# Nanobody recognition of a DUF4625 domain-containing protein

The target is a DUF4625 domain-containing protein from the Bacteroidota/Chlorobiota group.

Target sequence: MKKPLSFIFLFASLVFLAGCSEEERVFEITKTEVFPMLIDSTTQQWEINIPIIVKGYSENRDGEQYVRKVMFKVELITPDGKKADTFEELDTATEEESKPDTKMDVQFYVQPADSGEYTAKISITDEFTKKTITKDQKFKVR

Starting nanobody (both chains are numbered sequentially, without an antibody scheme): QVQLQESGGGLVQAGGSLRLSCAASGSISSINSMGWYRQAPGKQREFVAISNSRESVYAGSVKGRFTISRDNAKNTVYLQMNSLEPEDTAVYYCNVSADFSRYWGQGTQVTVSA

Modelled complex:
Amino acid sequence: MKKPLSFIFLFASLVFLAGCSEEERVFEITKTEVFPMLIDSTTQQWEINIPIIVKGYSENRDGEQYVRKVMFKVELITPDGKKADTFEELDTATEEESKPDTKMDVQFYVQPADSGEYTAKISITDEFTKKTITKDQKFKVR
Amino acid sequence: QVQLQESGGGLVQAGGSLRLSCAASGSISSINSMGWYRQAPGKQREFVAISNSRESVYAGSVKGRFTISRDNAKNTVYLQMNSLEPEDTAVYYCNVSADFSRYWGQGTQVTVSA
């Protein structure tokens, strides 16, 4: 009695595997790099540019338009482990067509006391799925 | 493609004031920062001031005398230069960071007579 339930369970598994033929989306940071630039040697004023390109975020439909909601967060960590600054910006947009990626050009101004290695701690969140991806990048100033 | 138009340069006596303007136009999806550099005769180009959405920073030699401001609706940056000194004489260049690129204006001459 109840052998049909085992067959139905296997059928449900096969349907689930057939669903894997849908377009795959990998939520990832495809490109990022840190560009530190000394802009005033007298004051040791530095400009830190961190371009970030992300793909695989969700695009919700609003009629025939595509909506994204992606949070970009970057924490700058000093060589001795303290938080020097935080960038946080929501990339929310409605587009006429699906976009393969989105981008943020993150920028900091710092006046480091000593030479050393900073860490840029990158966190990108797809606000529709609440999935977060991360990447740490190190760079030197002075 | 971004184009920058500086204005507001000229001749002024020491202690005077000038206001520089720089308007950005063209194919711009977003502007990150806008600011000013200068180059005096026989010297290297040097930083003056720059502003992004979070902060403004100044070279030590102009801090307290110069003020940077932005009108984001017009994609325009301003430099209010007060208490001008002969050492401020230079060509002032607008600088804009936008769309992962950095753009420079053609410059506007500021001359401060003693």
């Amino acid at each position: 009695m109840k052998k049909p339930l085992s067959f139905i369970f296997l059928f449900a598994s096969l349907v689930f595997l057939a669903g894997c033929s849908e377009e795959e989306r990998v939520f990832e940071i495809t490109k990022t790099e840190v560009f530190p630039m000394l802009i005033d040697s007298t004051t040791q004023q530095w400009e830190i540019n961190i371009p970030i390109i992300v793909k695989g975020y969700s695009e919700n439909r609003d009629g025939e338009q595509y909506v994204r909601k992606v949070m970009f967060k970057v924490e700058l960590i000093t060589p001795d482990g303290k938080k020097a600054d935080t960038f946080e910006e929501l990339d929310t947009a409605t587009e006429e067509e699906s976009k393969p990626d989105t981008k943020m050009d993150v920028q900091f101004y710092v006046q480091p006391a000593d030479s050393g290695e900073y860490t840029a701690k990158i966190s990108i969140t797809d606000e529709f799925t609440k999935k977060t991806i991360t990447k740490d990048q190190k760079f030197k100033v002075r | 493609q971004v184009q920058l138009q500086e204005s507001g340069g000229g001749l002024v006596q020491a202690g005077g004031s000038l206001r520089l303007s720089c308007a950005a136009s063209g194919s711009i999806s977003s502007i990150n920062s806008m600011g000013w550099y200068r180059q005096a005769p026989g010297k290297q180009r040097e930083f003056v001031a720059i502003s992004n959405s979070r902060e403004s920073v100044y070279a030590g030699s102009v801090k307290g005398r110069f003020t940077i401001s932005r009108d984001n609706a017009k994609n325009t940056v301003y430099l209010q230069m007060n208490s001008l000194e002969p050492e401020d004489t230079a060509v002032y260049y607008c600088n804009v960071s936008a769309d992962f690129s950095r753009y420079w204006g053609q410059g506007t001459q500021v001359t401060v007579s003693a």

Nothing here is measured in a laboratory: the structures and the effect of every substitution are computed predictions.

## Polar contacts of the binding loops

The mutant N32Y/N52K/R54F is a far poorer predicted binder than its parent, the best design so far, which at this point is the starting nanobody. In the parent, N32 of the binder's CDR1 hydrogen-bonds to the backbone of target D105 and rests against Q107. In CDR2, N52 hydrogen-bonds to target Q107, while R54 forms a salt bridge with target D85 and lies against F87. The mutant cannot be placed on the target with confidence. Replacing both small amides and the arginine may dismantle this polar network, but no single substitution can be blamed.

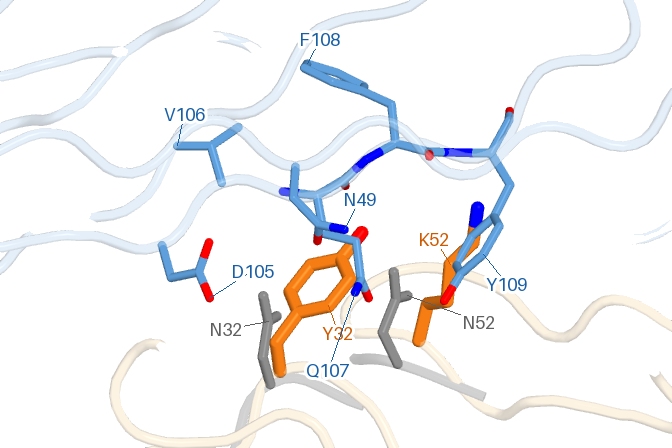
N32Y and N52K laid onto the parent's pose near target D105, Q107 and Y109, with old side chains in gray, new ones in orange and target residues in blue. Throughout, dashed lines are the polar contacts of just the one model drawn; the text goes by what most predictions agree on, which may be fewer bonds.

R102F, in CDR3, is strongly disfavored by the calculation. The parent's arginine forms a salt bridge with target E47, and with phenylalanine in its place no reliable pose emerges. An aromatic ring offers the carboxylate neither a positive charge nor a hydrogen-bond donor, so the lost ion pair is a likely cause.

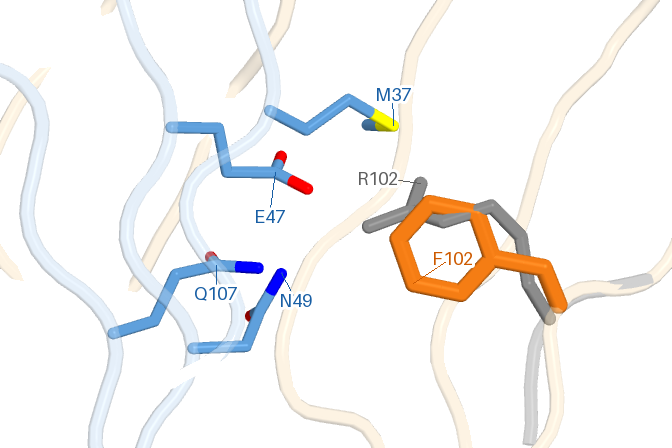
R102F laid onto the parent's pose, with target M37, E47, N49 and Q107.

## The CDR3 loop and CDR2 position 59

A59V/S97G/F100D also gives a much poorer predicted binder. In the parent, A59 of CDR2 only grazes target D40, and S97 of CDR3 only grazes target D105 and Q107. F100, further along CDR3, lies against target P51, I53, K103, M104 and D105. The mutant has no dependable pose. An aspartate seems ill suited to a partly hydrophobic patch that already includes an acid, although the other two substitutions could contribute.

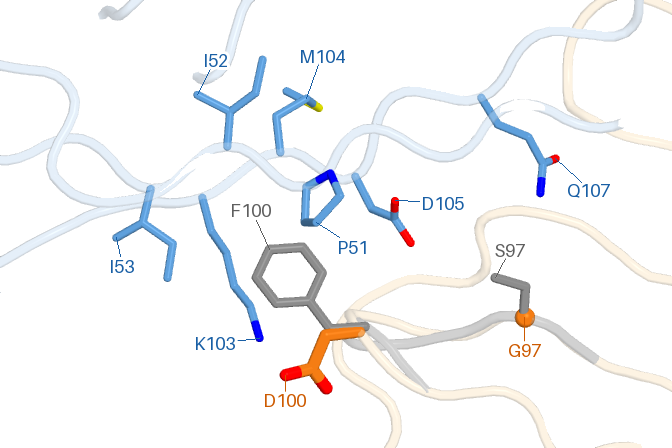
F100D and S97G laid onto the parent's pose, near target P51, I53, M104, D105 and Q107.

F100G on its own is heavily disfavored. Glycine removes the ring that covers target P51, I53 and M104, and the model no longer settles on a binding mode. This suggests that the ring anchors CDR3 by burying nonpolar surface, though glycine may also make the loop more flexible.

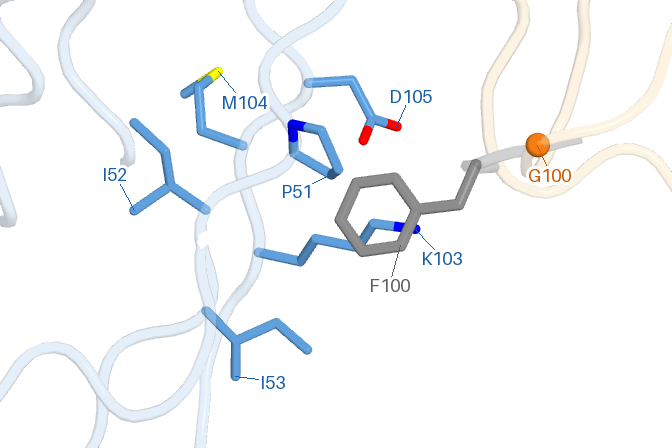
F100G beside target P51, I52, I53, K103, M104 and D105.

With A59I, the nanobody is a far poorer predicted binder. The parent's alanine makes only glancing contact with target D40, yet the isoleucine mutant yields no trustworthy pose. So light a contact does not explain the size of the effect. A branched side chain may not fit beside D40, or it may disturb the binder's own structure.

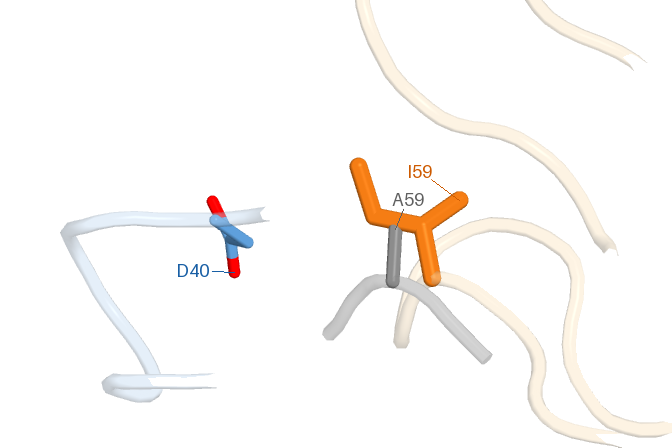
A59I beside target D40.

The calculation disfavors D99Q, in CDR3. The aspartate just brushes target K103, and the glutamine brushes K103 and D105. The larger changes lie elsewhere: binder N32 loses its hydrogen bond to the backbone of target D105, and F100 comes away from target I53 and K103, although R102 gains contact with target M37. The aspartate may help position the loop, perhaps through attraction to the nearby lysine.

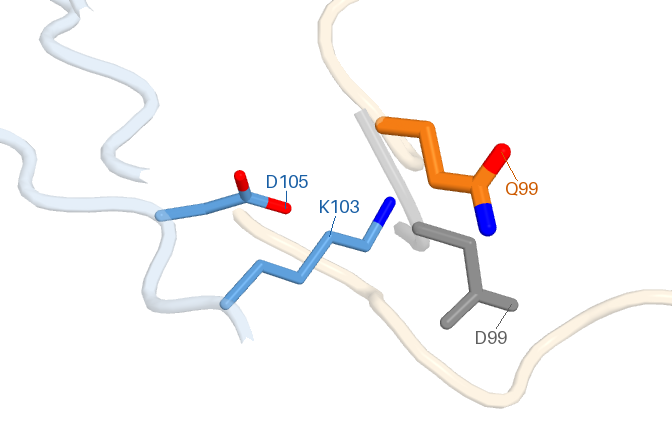
D99Q with target K103 and D105.

F100I makes a poorer predicted binder. Isoleucine rests on target F35 and gives up the phenylalanine's patch around P51 and M104. Binder S33 exchanges its hydrogen bond to target Q107 for one to E47, N32 loses its bond to the target D105 backbone, and R102 comes to lie on target M37. Hydrophobicity alone seems insufficient at position 100, where a branched aliphatic group cannot reproduce the broad face of a ring.

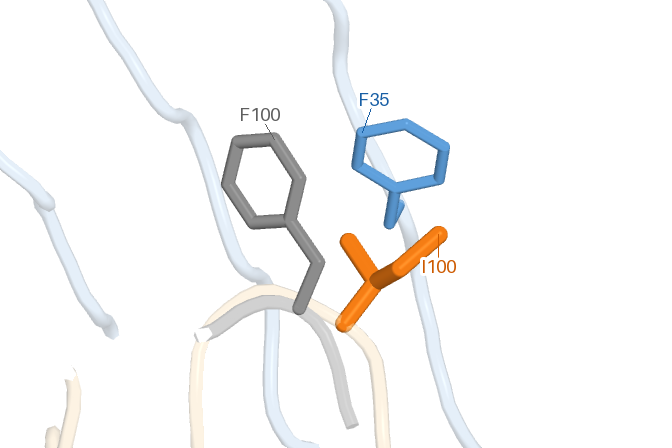
F100I beside target F35, with the old binder laid onto the new pose.

F100S is disfavored by a wide margin. Serine makes only faint contact with target F35. Again binder S33 gains a hydrogen bond to target E47, while N32 loses its bond to the D105 backbone. Glycine and serine both fare worse than isoleucine, which is consistent with a position that needs nonpolar bulk. None of these mutants is kept, so the starting nanobody remains the parent.

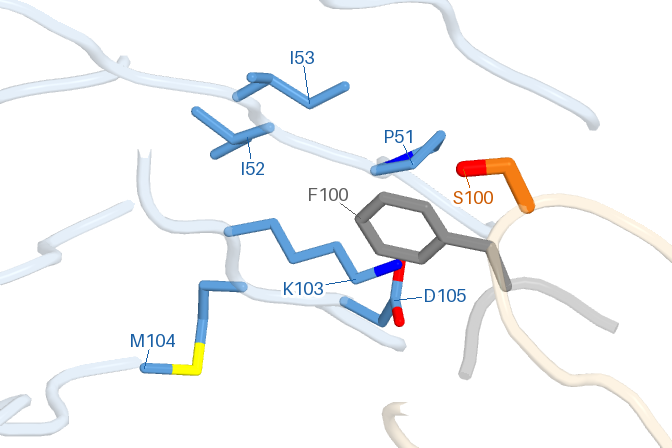
F100S with target P51, I52, I53, K103, M104 and D105.

## CDR1 and the target strand bearing Q107

I31R, in CDR1, is favored by the calculation. The isoleucine has no persistent contact with the target, whereas the longer arginine reaches target E89 and M104. Its aliphatic stem suits the methionine and its charge complements the glutamate, although no salt bridge is modelled at this stage.

The rest of the interface adjusts as well. Binder S33 gains a backbone hydrogen bond to target Q107 and a hydrogen bond to Y109, and the backbone of binder G60 bonds to target D40. Binder N32 loses its bond to the target D105 backbone and its packing on Q107, and N52 loses its bond to Q107. The benefit may therefore come from a reseating of the nanobody as much as from the arginine's own contacts. This mutant becomes the parent.

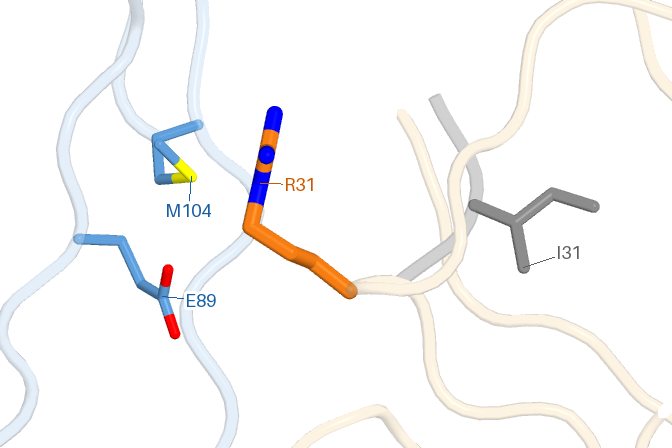
I31R with target E89 and M104, with the old binder laid onto the new pose.

Against the new parent, S33R/A59D/F100Q is a much poorer predicted binder. In the parent, S33 hydrogen-bonds to target Q107 and Y109, A59 skims target D40, and F100 now spreads over target K31, T32, E33, F35, P51 and I53. No credible pose is found for the mutant. Arginine could crowd the serine's site, aspartate could repel target D40, and glutamine lacks the ring, but their effects cannot be separated.

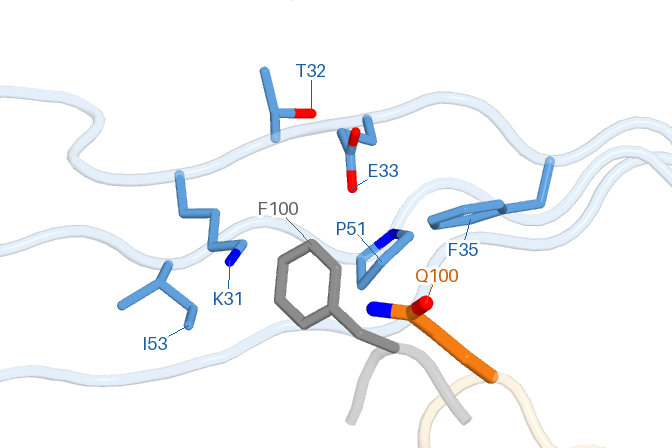
F100Q with target K31, T32, E33, F35, P51 and I53.

S33Y alone is disfavored. Tyrosine keeps the backbone hydrogen bond to target Q107 and lies against Q107 and Y109, but the serine's side-chain bonds to both are gone. Binder R54 also loses a hydrogen bond to the target Q107 backbone, and binder E55 loses contact with target Y109. A new salt bridge from binder R31 to target E89 does not make up the difference. The site appears to suit a short hydroxyl side chain that can bond at close range.

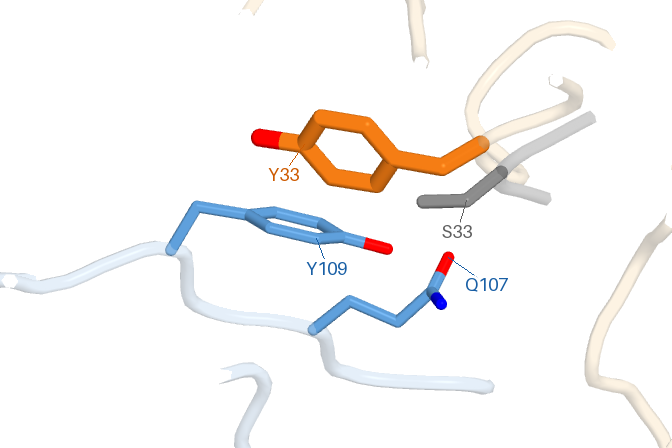
S33Y with target Q107 and Y109.

## CDR3 and neighboring positions across the target strands

S97T leaves predicted binding essentially unchanged. Serine lies at the margin of target E47, N49 and Q107, while threonine rests on N49 and makes a backbone hydrogen bond to Q107. The extra methyl group is accommodated, but presumably buries too little surface to matter. The parent keeps its serine.

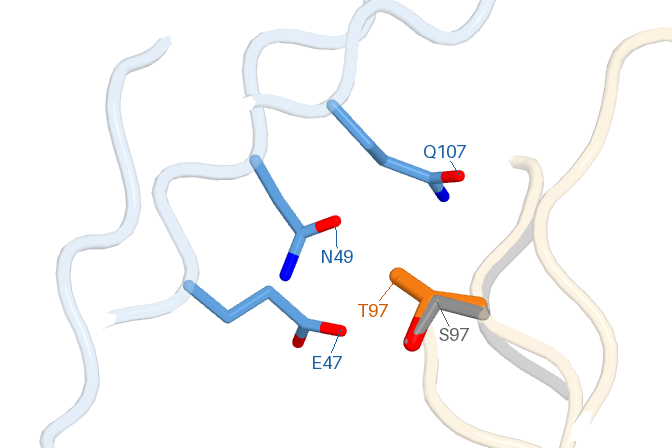
S97T with target E47, N49 and Q107.

The calculation is likewise indifferent to R102K. Lysine, like arginine, lies against target M37 and forms a salt bridge with E47. Together with the earlier phenylalanine mutant, this suggests that the position needs a positive charge on a long, flexible stem, which either basic residue supplies. Arginine is retained.

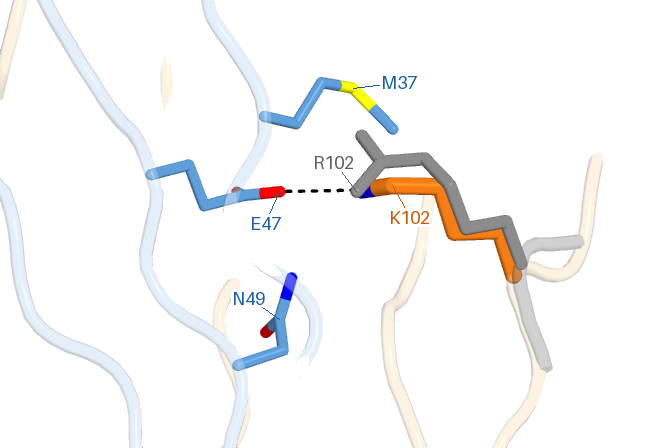
R102K with target M37, E47 and N49.

N32V/S97T/F100L is a poorer predicted binder than the parent. Valine cannot make the hydrogen bond that binder N32 now forms with target D105, and it only brushes D105 and Q107. T97 stays in light contact with target E47, N49 and Q107. Leucine retains target F35 and P51 but misses K31, T32, E33 and I53. Since S97T alone is neutral, the lost hydrogen bond and the smaller footprint at position 100 are the likelier causes, in unknown proportion.

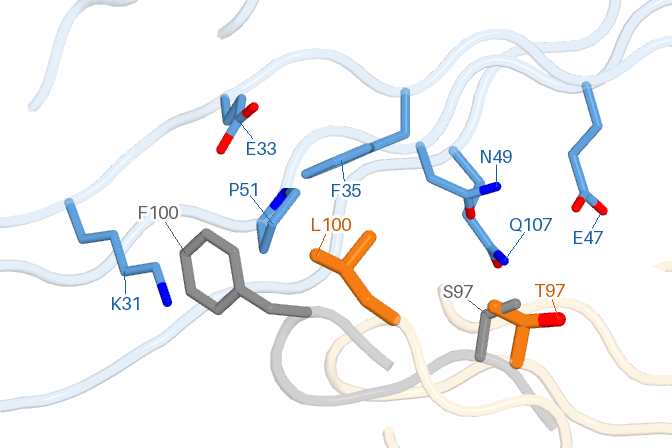
F100L and S97T with target K31, E33, F35, E47, N49, P51 and Q107.

R31S/V57S/F100G is sharply disfavored. It shortens three of the parent's contacting side chains: R31, which lies on target E89 and M104; V57 of CDR2, on target Q45 and Y109; and F100, on the patch around target F35 and P51. The resulting pose is too uncertain to interpret. F100G alone has a similarly large effect on the starting nanobody, so little can be concluded about the two serines.

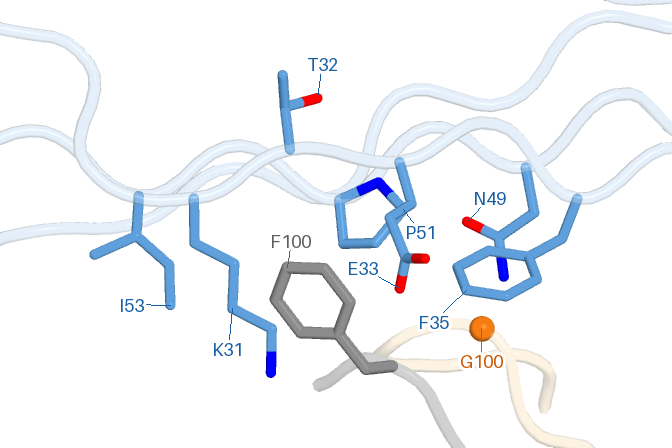
F100G with target K31, T32, E33, F35, N49, P51 and I53.

S27Q, in CDR1, is neither favored nor disfavored. Serine and glutamine both make only marginal contact with target K103, and the loss of the hydrogen bond from binder R54 to the target Q107 backbone has no evident cost. Position 27 seems to lie at the rim, where a longer polar side chain adds little. The parent still carries only I31R.

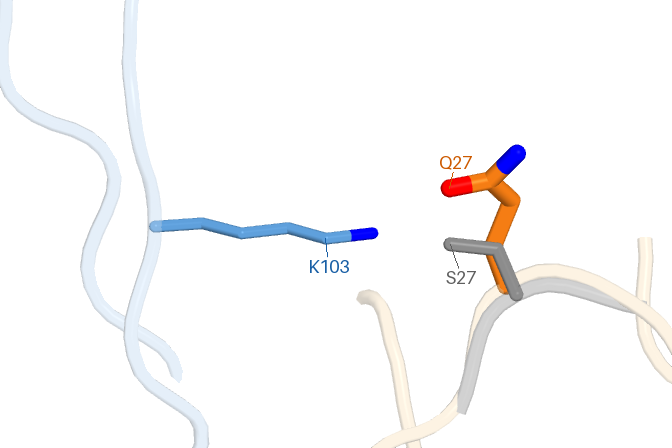
S27Q beside target K103.

## The surfaces around target F35 and Y109

S97F gives a better predicted binder. Where serine only skirts target E47, N49 and Q107, phenylalanine lies against F35, N49 and P51. Binder F100 also contacts target F35 and P51, so the new ring plausibly extends the same hydrophobic cluster, reaching surface that threonine cannot.

Elsewhere, binder R31 trades its packing on target E89 for a salt bridge. Binder D99 loses packing on target K103, but also escapes a close approach to the like-charged target D105, which may help. I31R/S97F becomes the parent.

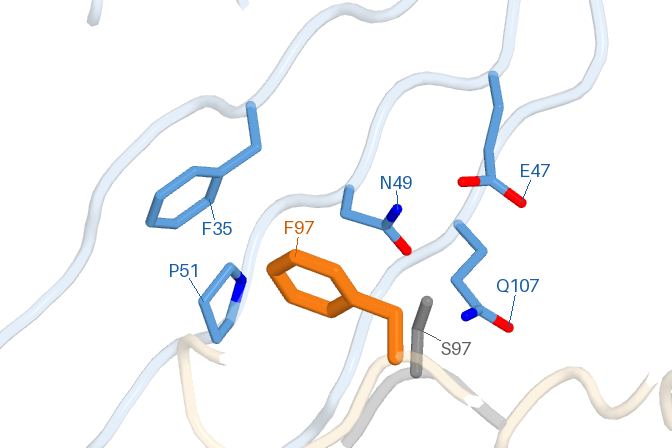
S97F with target F35, E47, N49, P51 and Q107.

N52T/S56P/V57I, all in CDR2, is favored over this parent. N52 only grazes target Q107 and Y109, whereas threonine sits against Y109. Isoleucine keeps the valine's contacts with target Q45 and Y109 while adding a carbon. Neither serine nor proline at position 56 makes lasting contact with the target, so any effect there is probably on loop shape.

Binder S33 gains packing on target Y109, and R31 regains it on target E89. Binder R54 loses a hydrogen bond to the target T86 backbone, and E55 leaves target Y109. A snugger fit around the tyrosine is a reasonable explanation, but no one substitution can take the credit. All three are kept.

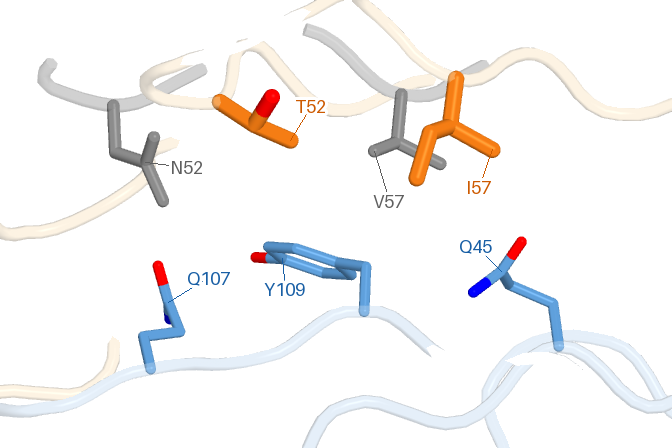
V57I and N52T with target Q45, Q107 and Y109.

## The assembled interface

The best design overall is I31R/N52T/S56P/V57I/S97F. It is a far better predicted binder than the starting nanobody, and its interface is modelled with confidence.

Final sequence: QVQLQESGGGLVQAGGSLRLSCAASGSISSRNSMGWYRQAPGKQREFVAISTSREPIYAGSVKGRFTISRDNAKNTVYLQMNSLEPEDTAVYYCNVFADFSRYWGQGTQVTVSA

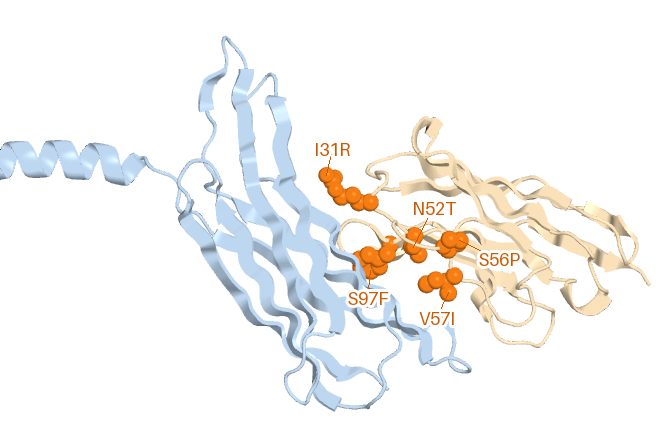
The whole final complex, with the target in pale blue, the binder in pale orange and side chains that differ from the start as orange spheres.

## What the target wants from a binder

The predictions favor aromatic cover for the target strands around F35 and P51. Binder F100 provides it and also reaches target K31, T32, E33 and I53, while F97 extends it to target N49. Every mutant that replaces F100 is disfavored, although isoleucine costs less than glycine or serine.

Around target Q107 and Y109, the predictions favor compact hydrogen bonding next to nonpolar packing. Binder S33 bonds to both, and neighboring N32 bonds to target D105. Binder I50, T52 and I57 lie on target Y109, though the evidence for T52 and I57 comes only from a combined mutant. Framework residues Y37 and F47 of the binder cover target I39.

Complementary charges complete the modelled interface. Binder R31 pairs with target E89, R54 with target D85, and D99 with target K103. Arginine or lysine at binder position 102 pairs with target E47.

The predictions argue against small or polar side chains at binder position 100, a bulky ring at 33, phenylalanine in place of the charge at 102, and glutamine in place of the acid at 99. They also favor leaving alanine at 59, where every mutant with a larger residue is strongly disfavored despite the slightness of the original contact.